The target is the probable HTH-type transcriptional regulator STM3175 from Salmonella typhimurium.

Target sequence: MNDLISAAYSERLRRVCDHIERHLDEPLSIEALSRMAHSSPFHFHRQFTTWSGLPLYRYIQWLRLRRASWRLAFNPQDKVIDIALDAGFQNPESFTRAFKTAFGQSPRRFRQSPDWLAWHQRVPKLALQEQHVMDVKIVEFPPTRVAMLTHLGHPDKVNASAAKFIAWRRETGQSPIASSQTFGIAWHDPQTTPPAQFRFDICGSVRQPIAENDVGVVNSEIPGGRCAVVRHQGSLDSLPESVWYLFREWLPASGETPRDFPVFFQYLNFVHEVAEHELLTDIYLPLR

Starting minibinder sequence: MEKEINEFHELFNKAYNLWRQGIKPDEEEVKRAKQLAIKIMLETGDSILYQRFLILEKKLKKMD

Predicted starting complex, target first:
């Protein structure tokens, strides 16, 4: 059993791990990281070791060595000495020894012919692979009339479609942002769907049918029924981790069966209102 | 899950080695590898194979 006491603290440790991964090129002090976890450096180090299975400095070293393995295998133009320096080693000999201990091959051999099976067997199972229990509730979602703008195309252009929808909301007042719910319907996974086939529906709740328009906003409805809901706090970049929890951890243990309607999101606040780490998004999984 | 992990490794190795040679891998095999990586992530909680696959996928898209 993990020595971590609460789901809230485990969530903060997960966010610390996300921060470490994004800032591997920078100094990563225990003082700054423990502040993110709302913990003293001493308590943070002990809890992190128990939760992750590695002391903080070894966790960071493993992430840097793992990144070095990616660079060796996928970036043939990157010089081994530069990879070693970026992984925090002062000389190629110490990097070679650490890399071989970690992955079973020297950096040169790994670059020439990586043994991906051995690589997978040797990479430690880090905290991000196992999430602690999140608070999932089953609710009755009411049937909800929406104004809907369908984005069909590259996922990177969803924000442009969202801007069109926001402009329509401001110009017409038919789904005022301040007094209406805002949803996103994820018909397709952006990571598994060809960009030309990717669909995401941008929605705002309405009290009455909307008028015809030349923006492409149409009347639609989010069906009512039972839904599992979990609240995601933080950057939308980490939203997939919470979706993963629903499907990987909660759903198999729950005994529930999903309905034939996609996962959808309710955006409870926005980046212009709160700091990114204070963003709240509810994730709805429709159930039978 | 052992069978799915083994199949993923075989498909990944094949696609990776073809990419190294400048040869475009079979699109259906790449699609199957992606599906397996997602399934492994969802069933085991280990996303590392999926993360590694995304790196290869990005490289494969540049071959066009």
């Amino acid at each position: 059993m993990n020595d971590l006491i609460s789901a809230a603290y485990s969530e903060r440790l997960r966010r610390v791990c996300d921060h470490i991964e994004r800032h591997l090129d920078e100094p990563l002090s225990i003082e700054a990281l423990s502040r993110m976890a709302h913990s003293s450096p001493f308590h943070f180090h002990r809890q992190f070791t128990t939760w992750s299975g590695l002391p903080l400095y070894r966790y960071i070293q493993w992430l840097r060595l793992r990144r070095a393995s990616w660079r060796l295998a996928f970036n043939p133009q990157d010089k081994v000495i530069d990879i070693a320096l970026d992984a925090g080693f002062q000389n190629p000999e110490s990097f070679t020894r650490a890399f071989k201990t970690a992955f079973g091959q020297s950096p040169r051999r790994f670059r020439q012919s990586p043994d991906w099976l051995a690589w997978h067997q040797r990479v430690p199972k880090l905290a991000l692979q196992e999430q602690h229990v999140m608070d999932v509730k089953i609710v009755e979602f009411p049937p909800t009339r929406v104004a809907m703008l369908t984005h069909l195309g590259h996922p990177d252009k969803v924000n442009a479609s969202a801007a069109k929808f926001i402009a329509w909301r401001r110009e017409t007042g038919q789904s005022p942002i301040a007094s209406s719910q805002t949803f996103g319907i994820a018909w397709h996974d952006p990571q598994t769907t060809p960009p030309a086939q990717f669909r995401f529906d941008i929605c705002g709740s309405v009290r009455q049918p909307i008028a015809e328009n030349d923006v492409g906003v149409v009347n639609s409805e989010i069906p009512g029924g039972r839904c599992a809901v979990v609240r995601h706090q933080g950057s939308l970049d980490s939203l997939p981790e919470s979706v993963w929890y629903l499907f990987r951890e909660w759903l198999p243990a729950s005994g529930e069966t999903p309905r034939d309607f996609p996962v959808f999101f309710q955006y409870l606040n926005f980046v212009h209102e709160v700091a990114e780490h204070e963003l709240l998004t509810d994730i709805y999984l429709p159930l039978r | 899950m052992e069978k799915e992990i083994n199949e993923f490794h075989e498909l990944f190795n094949k696609a990776y080695n073809l990419w190294r040679q400048g040869i475009k891998p079979d699109e259906e095999e790449v699609k199957r590898a992606k599906q397996l990586a997602i399934k492994i992530m969802l069933e085991t909680g280990d996303s590392i194979l999926y993360q590694r696959f995304l790196i290869l996928e990005k490289k494969l898209k540049k071959m066009d």

All structures and effects on binding described here are computer predictions, not experimental measurements.

The first candidate carries Tyr16Val in helix 1 of the binder and is expected to be a much weaker binder than the starting design, which remains the incumbent. Tyr16 packs against the target's Ala73, Phe74, Pro114 and Trp116 and forms a hydrogen bond with the Ala73 backbone. With valine, the model finds no reliable way to dock the binder. A short side chain without a hydroxyl probably can neither span this surface nor supply the bond.

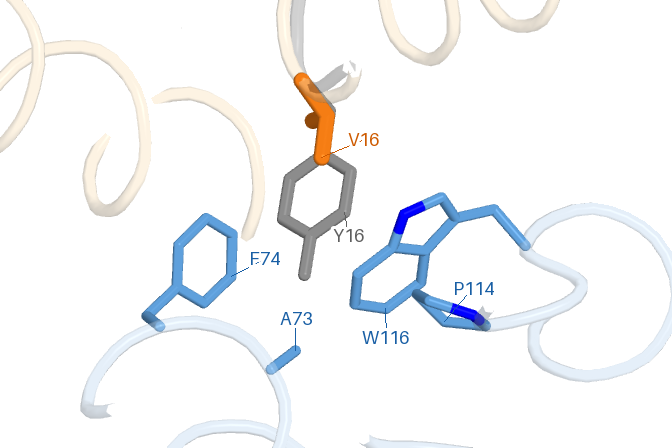
Tyr16Val on the incumbent's pose, with the old side chain in gray, the new one in orange and target residues Ala73, Phe74, Pro114 and Trp116 in blue. In every panel, a dashed line is a polar contact in that particular model; the text counts only contacts that most of the models share.

Asn13Ser, also in helix 1, is expected to give a far weaker binder and is discarded. Asn13 only grazes the target's Trp116, yet the serine candidate has no dependable bound arrangement. So light a contact does not explain a loss this large.

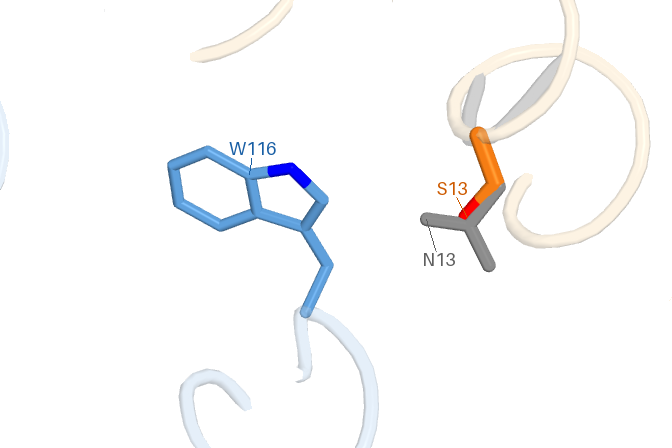
Asn13Ser on the incumbent's pose, beside target Trp116.

With Arg20Tyr, the candidate is expected to be a much weaker binder than the incumbent. Arg20, further along helix 1, donates a hydrogen bond to the backbone of the target's Arg111. Its long, flexible side chain suits the task of reaching a backbone carbonyl. Tyrosine can also donate a hydrogen bond, but its rigid ring may put the donor in an unsuitable place, and no convincing complex emerges.

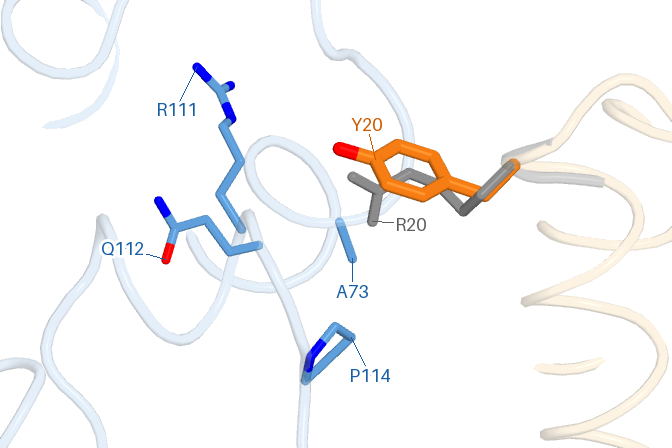
Arg20Tyr on the incumbent's pose, near target Ala73, Arg111, Gln112 and Pro114.

Asp46Pro changes the loop between the binder's helices 2 and 3, and a far weaker binder is expected. Asp46 makes a hydrogen bond to the target's His120, whereas the proline candidate cannot be placed on the target with confidence. Proline removes the polar side chain and restricts the backbone, so either the missing bond or a distorted loop could be responsible.

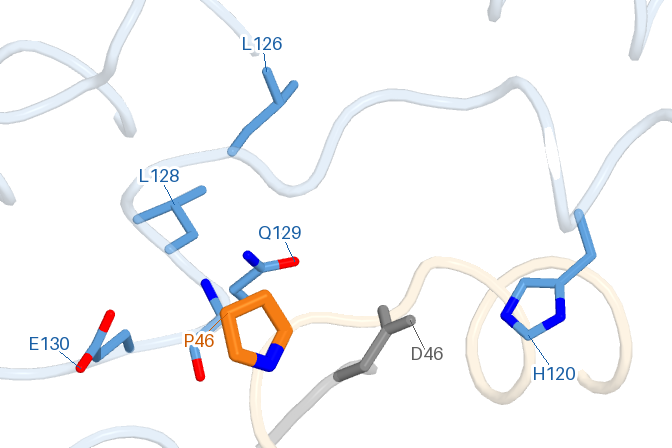
Asp46Pro on the incumbent's pose, near target His120, Leu126 and Leu128.

The candidate with Leu49Glu, in helix 3, is expected to be a weaker binder and is set aside. Leu49 rests against the target's His120, and with glutamate the docking becomes uncertain. Although glutamate can pair with histidine, this position seems to favor a nonpolar side chain that fits against the ring.

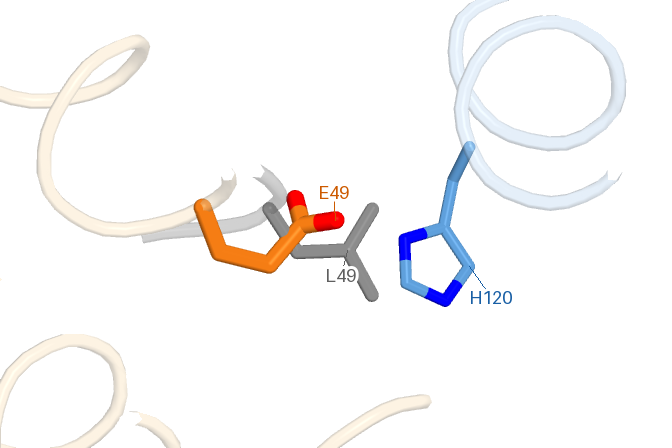
Leu49Glu beside target His120.

Tyr16Ile is expected to make a much weaker binder than the incumbent, still the starting design. Isoleucine offers more nonpolar surface than valine, but again no reliable complex replaces the one in which tyrosine meets the target's Ala73, Phe74, Pro114 and Trp116. Hydrophobicity alone appears insufficient. These two substitutions cannot distinguish a need for the ring from a need for the hydroxyl, since both remove both.

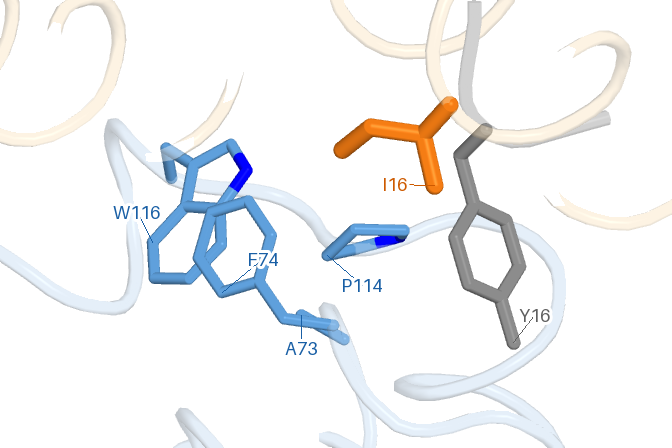
Tyr16Ile among target Ala73, Phe74, Pro114 and Trp116.

For Arg20Thr, the expectation is a far weaker binder. The model no longer settles on a binding mode. Threonine is polar, but it is uncharged and probably too short to reach the backbone of the target's Arg111 as arginine does.

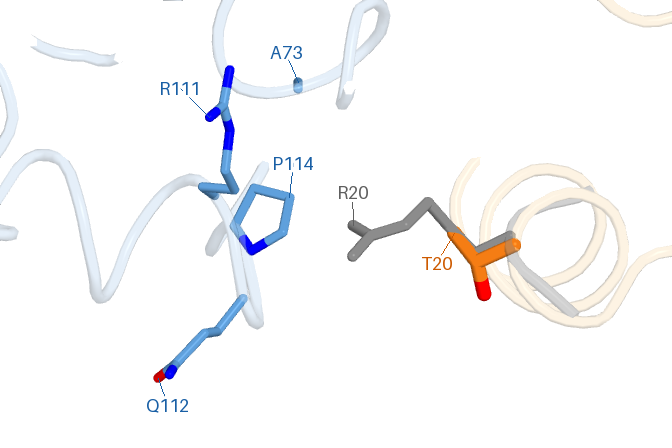
Arg20Thr on the incumbent's pose, near target Ala73, Arg111, Gln112 and Pro114.

Glu43Val, in helix 2, is expected to produce a stronger binder, and this candidate becomes the incumbent. Glu43 lightly brushes the target's Arg248, while Val43 lightly brushes Trp244 instead. Elsewhere, the binder's Ile48 gains packing against the target's Val123. The glutamate forms no steady salt bridge, so little may be lost with its charge, and a nonpolar group may sit more comfortably near a tryptophan. The direct contacts are faint, however, and explain the gain only in part.

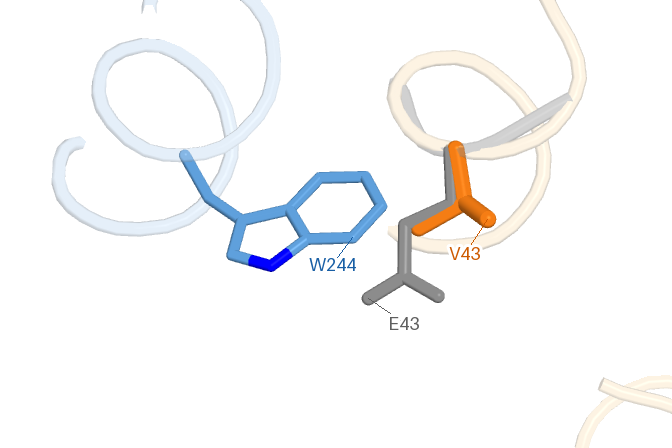
Glu43Val on the new pose, beside target Trp244.

Adding Leu42Gln to this incumbent gives a candidate expected to bind about equally well, and the substitution is not kept. In the incumbent, Leu42 of helix 2 has only a marginal contact with the target's Glu241. Gln42 has an equally marginal one with Gln191, and the packing of the binder's Ile48 on the target's Val123 disappears. Neither side chain is much engaged, which may be why polar and nonpolar residues serve alike.

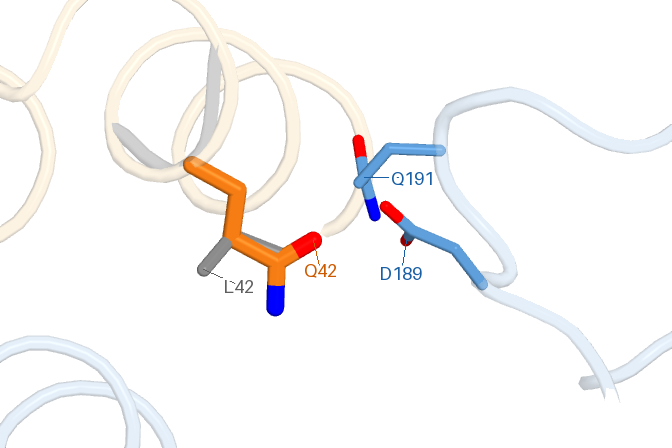
Leu42Gln on the new pose, near target Asp189 and Gln191.

A much weaker binder is expected from Leu49Phe. Leucine's packing on the target's His120 gives way to a complex that the model cannot place reliably. Phenylalanine keeps the nonpolar character but is larger and flatter. Taken with the glutamate result, this suggests that size and shape matter here as well as polarity.

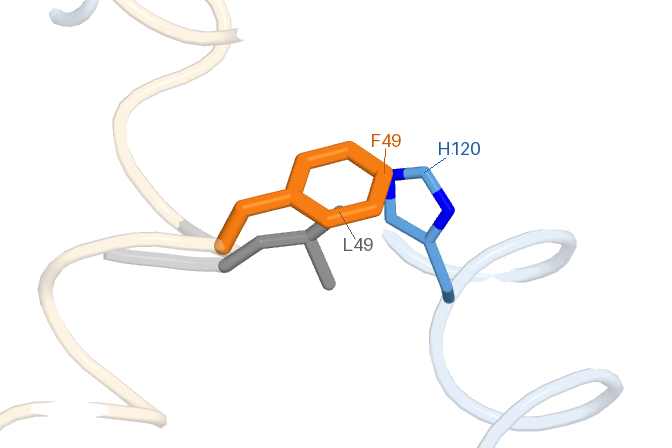
Leu49Phe on the incumbent's pose, beside target His120.

Lys34Leu, in helix 2, is expected to be a far weaker binder than the incumbent. Lys34 has no persistent contact with the target at this stage, yet the leucine candidate lacks a credible docked structure. No lost contact accounts for this.

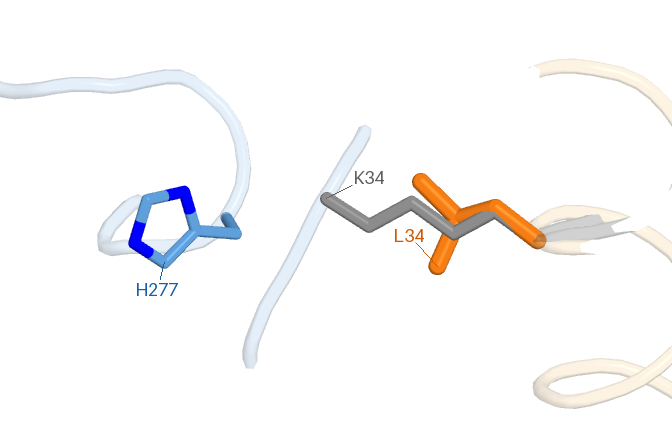
Lys34Leu on the incumbent's pose, near target His277.

Lys34Gln keeps the same position polar and is likewise expected to give a much weaker binder. Gln34 just reaches the target's Gln191, where lysine has no steady partner, so the contacts again offer no explanation. Both replacements remove a positive charge, which might matter to the binder's own fold or to longer-range attraction, but that is conjecture.

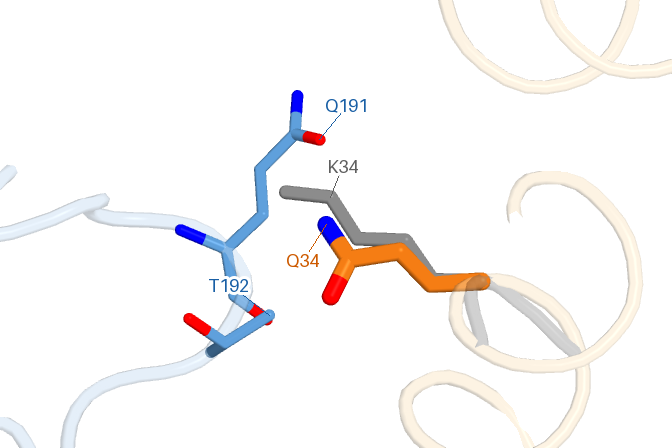
Lys34Gln on the new pose, near target Gln191 and Thr192.

The Arg20Leu candidate is expected to be a far weaker binder, leaving the Val43 design as the incumbent. Leucine suits a helix, but its side chain cannot form arginine's hydrogen bond to the backbone of the target's Arg111, and no trustworthy complex is found. With aromatic, small polar and aliphatic replacements all faring poorly, the position seems to need arginine's combination of reach, charge and hydrogen bonding.

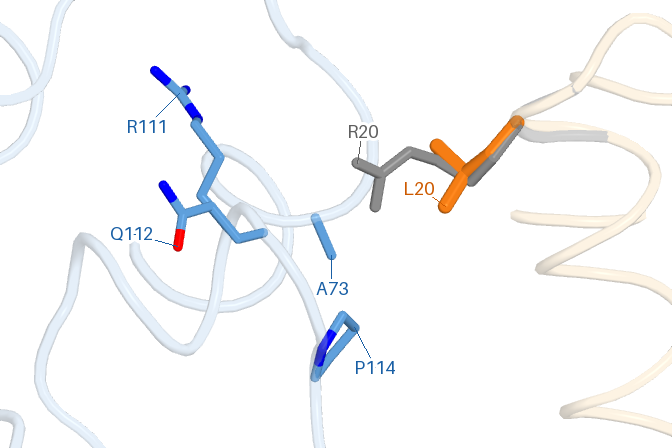
Arg20Leu on the incumbent's pose, near target Ala73, Arg111, Gln112 and Pro114.

With Arg52Leu in helix 3, a stronger binder is expected, and the new incumbent carries both Val43 and Leu52. In the preceding incumbent, Arg52 packs against the target's Trp116 and Trp119. Leu52 keeps those contacts and also meets Phe74, although the binder's Ile48 loses touch with the target's Val123. Unlike Arg20, this arginine contributes packing without a hydrogen bond to the target. Leucine probably fills the aromatic cluster without the cost of partly burying a charge.

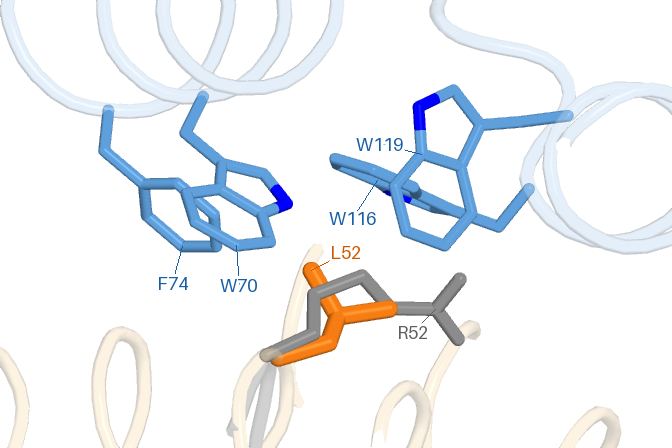
Arg52Leu on the new pose, among target Trp70, Phe74, Trp116 and Trp119.

Thr44Ile, in helix 2, leaves the expected binding essentially unchanged and is not carried forward. Neither threonine nor isoleucine makes a lasting contact with the target. The binder's Lys39 newly packs on the target's Gln191, with no evident benefit. Extra nonpolar surface presumably adds little where it has nothing to lie against.

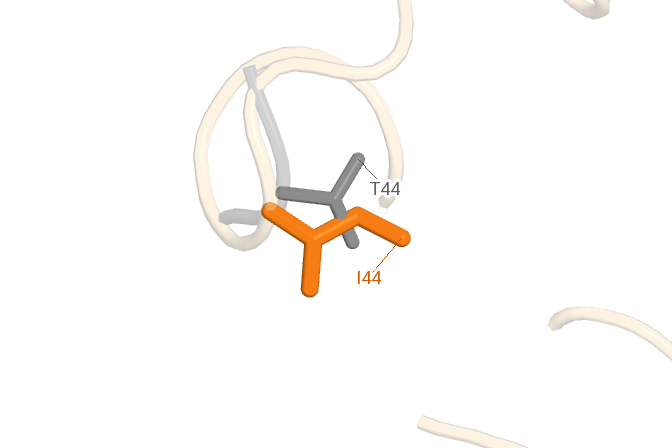
Thr44Ile on the new pose, with no target residue close enough to be drawn.

Leu52Glu is expected to yield a much weaker binder than the incumbent. In place of leucine's packing on the target's Phe74, Trp116 and Trp119, Glu52 forms a salt bridge with Arg66, and the binder docks differently. The aromatic cluster can accommodate the long arginine and favors leucine, but it seems to be a poor setting for a carboxylate. A new salt bridge need not compensate for the packing that is given up.

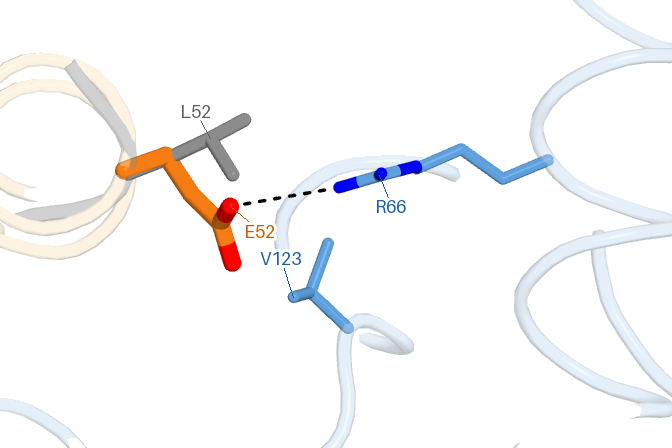
Leu52Glu on the new pose, near target Arg66 and Val123.

The candidate bearing Ile55Trp, in helix 3, is expected to be neither a stronger nor a weaker binder, so the incumbent stays. Both side chains pack on the target's Trp70 and Phe74. With tryptophan the binder shifts, bringing its Ile48 against the target's Val123 and its Gln51 against Trp70. The larger ring appears to be accommodated by this movement, and the added contacts bring no net gain.

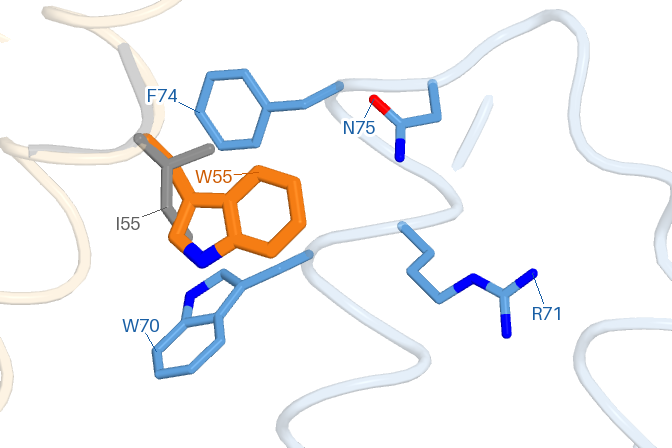
Ile55Trp on the new pose, near target Trp70, Arg71, Phe74 and Asn75.

The best design overall combines Glu43Val and Arg52Leu. It is expected to be a much stronger binder than the starting design, and its interface is predicted with confidence.

Final sequence: MEKEINEFHELFNKAYNLWRQGIKPDEEEVKRAKQLAIKIMLVTGDSILYQLFLILEKKLKKMD

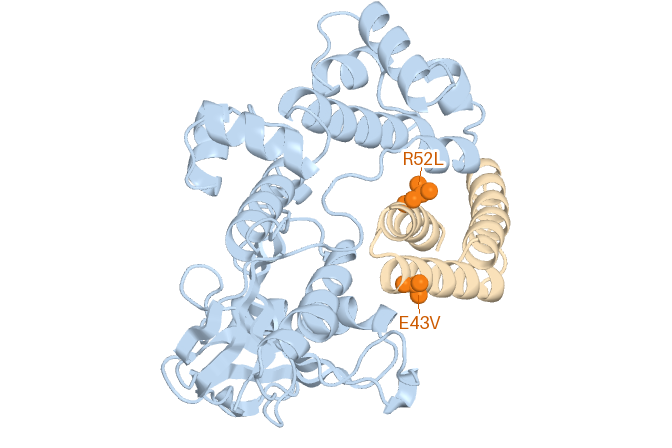
The whole final complex, with the target in pale blue, the binder in pale orange and the side chains that differ from the start as orange spheres.

For this target, the predictions favor a binder that covers the aromatic surface formed by Trp70, Phe74, Trp116 and Trp119 with well-fitted nonpolar side chains. In the binder's helix 3, this means leucine at position 52, flanked by Ile48, Ile55 and Leu56, with Leu49 against the target's His120. Position 55 also accepts tryptophan, without benefit. From helix 1, the binder's Phe12 and Trp19 cover the target's Trp116 and Phe74 respectively, although these positions are untested.

Around this core, the predictions favor polar groups that reach the target's backbone. The binder's Tyr16 combines broad packing with a hydrogen bond to Ala73, and its Arg20 bonds to Arg111 and, in the final design, Gln112. The untested His9 and Lys59 add hydrogen bonds, the former to the target's His120 and the latter to Phe74 and Asn75. In helix 2 of the final design, Ile38 and Met41 pack on the target's Trp244 and Leu42 on Arg248. Valine is preferred to glutamate at binder position 43, while the substitutions tried at 42 and 44 make little difference.

The changes the predictions disfavor in the binder are valine or isoleucine at 16, replacement of Arg20, proline at 46, an acidic residue at 49 or 52, and phenylalanine at 49. They also favor keeping Asn13 and Lys34, the latter of which packs on the target's Gln191 in the final design. Both have little or no contact with the target when tested, so a sparse contact is no assurance that a position can be changed freely.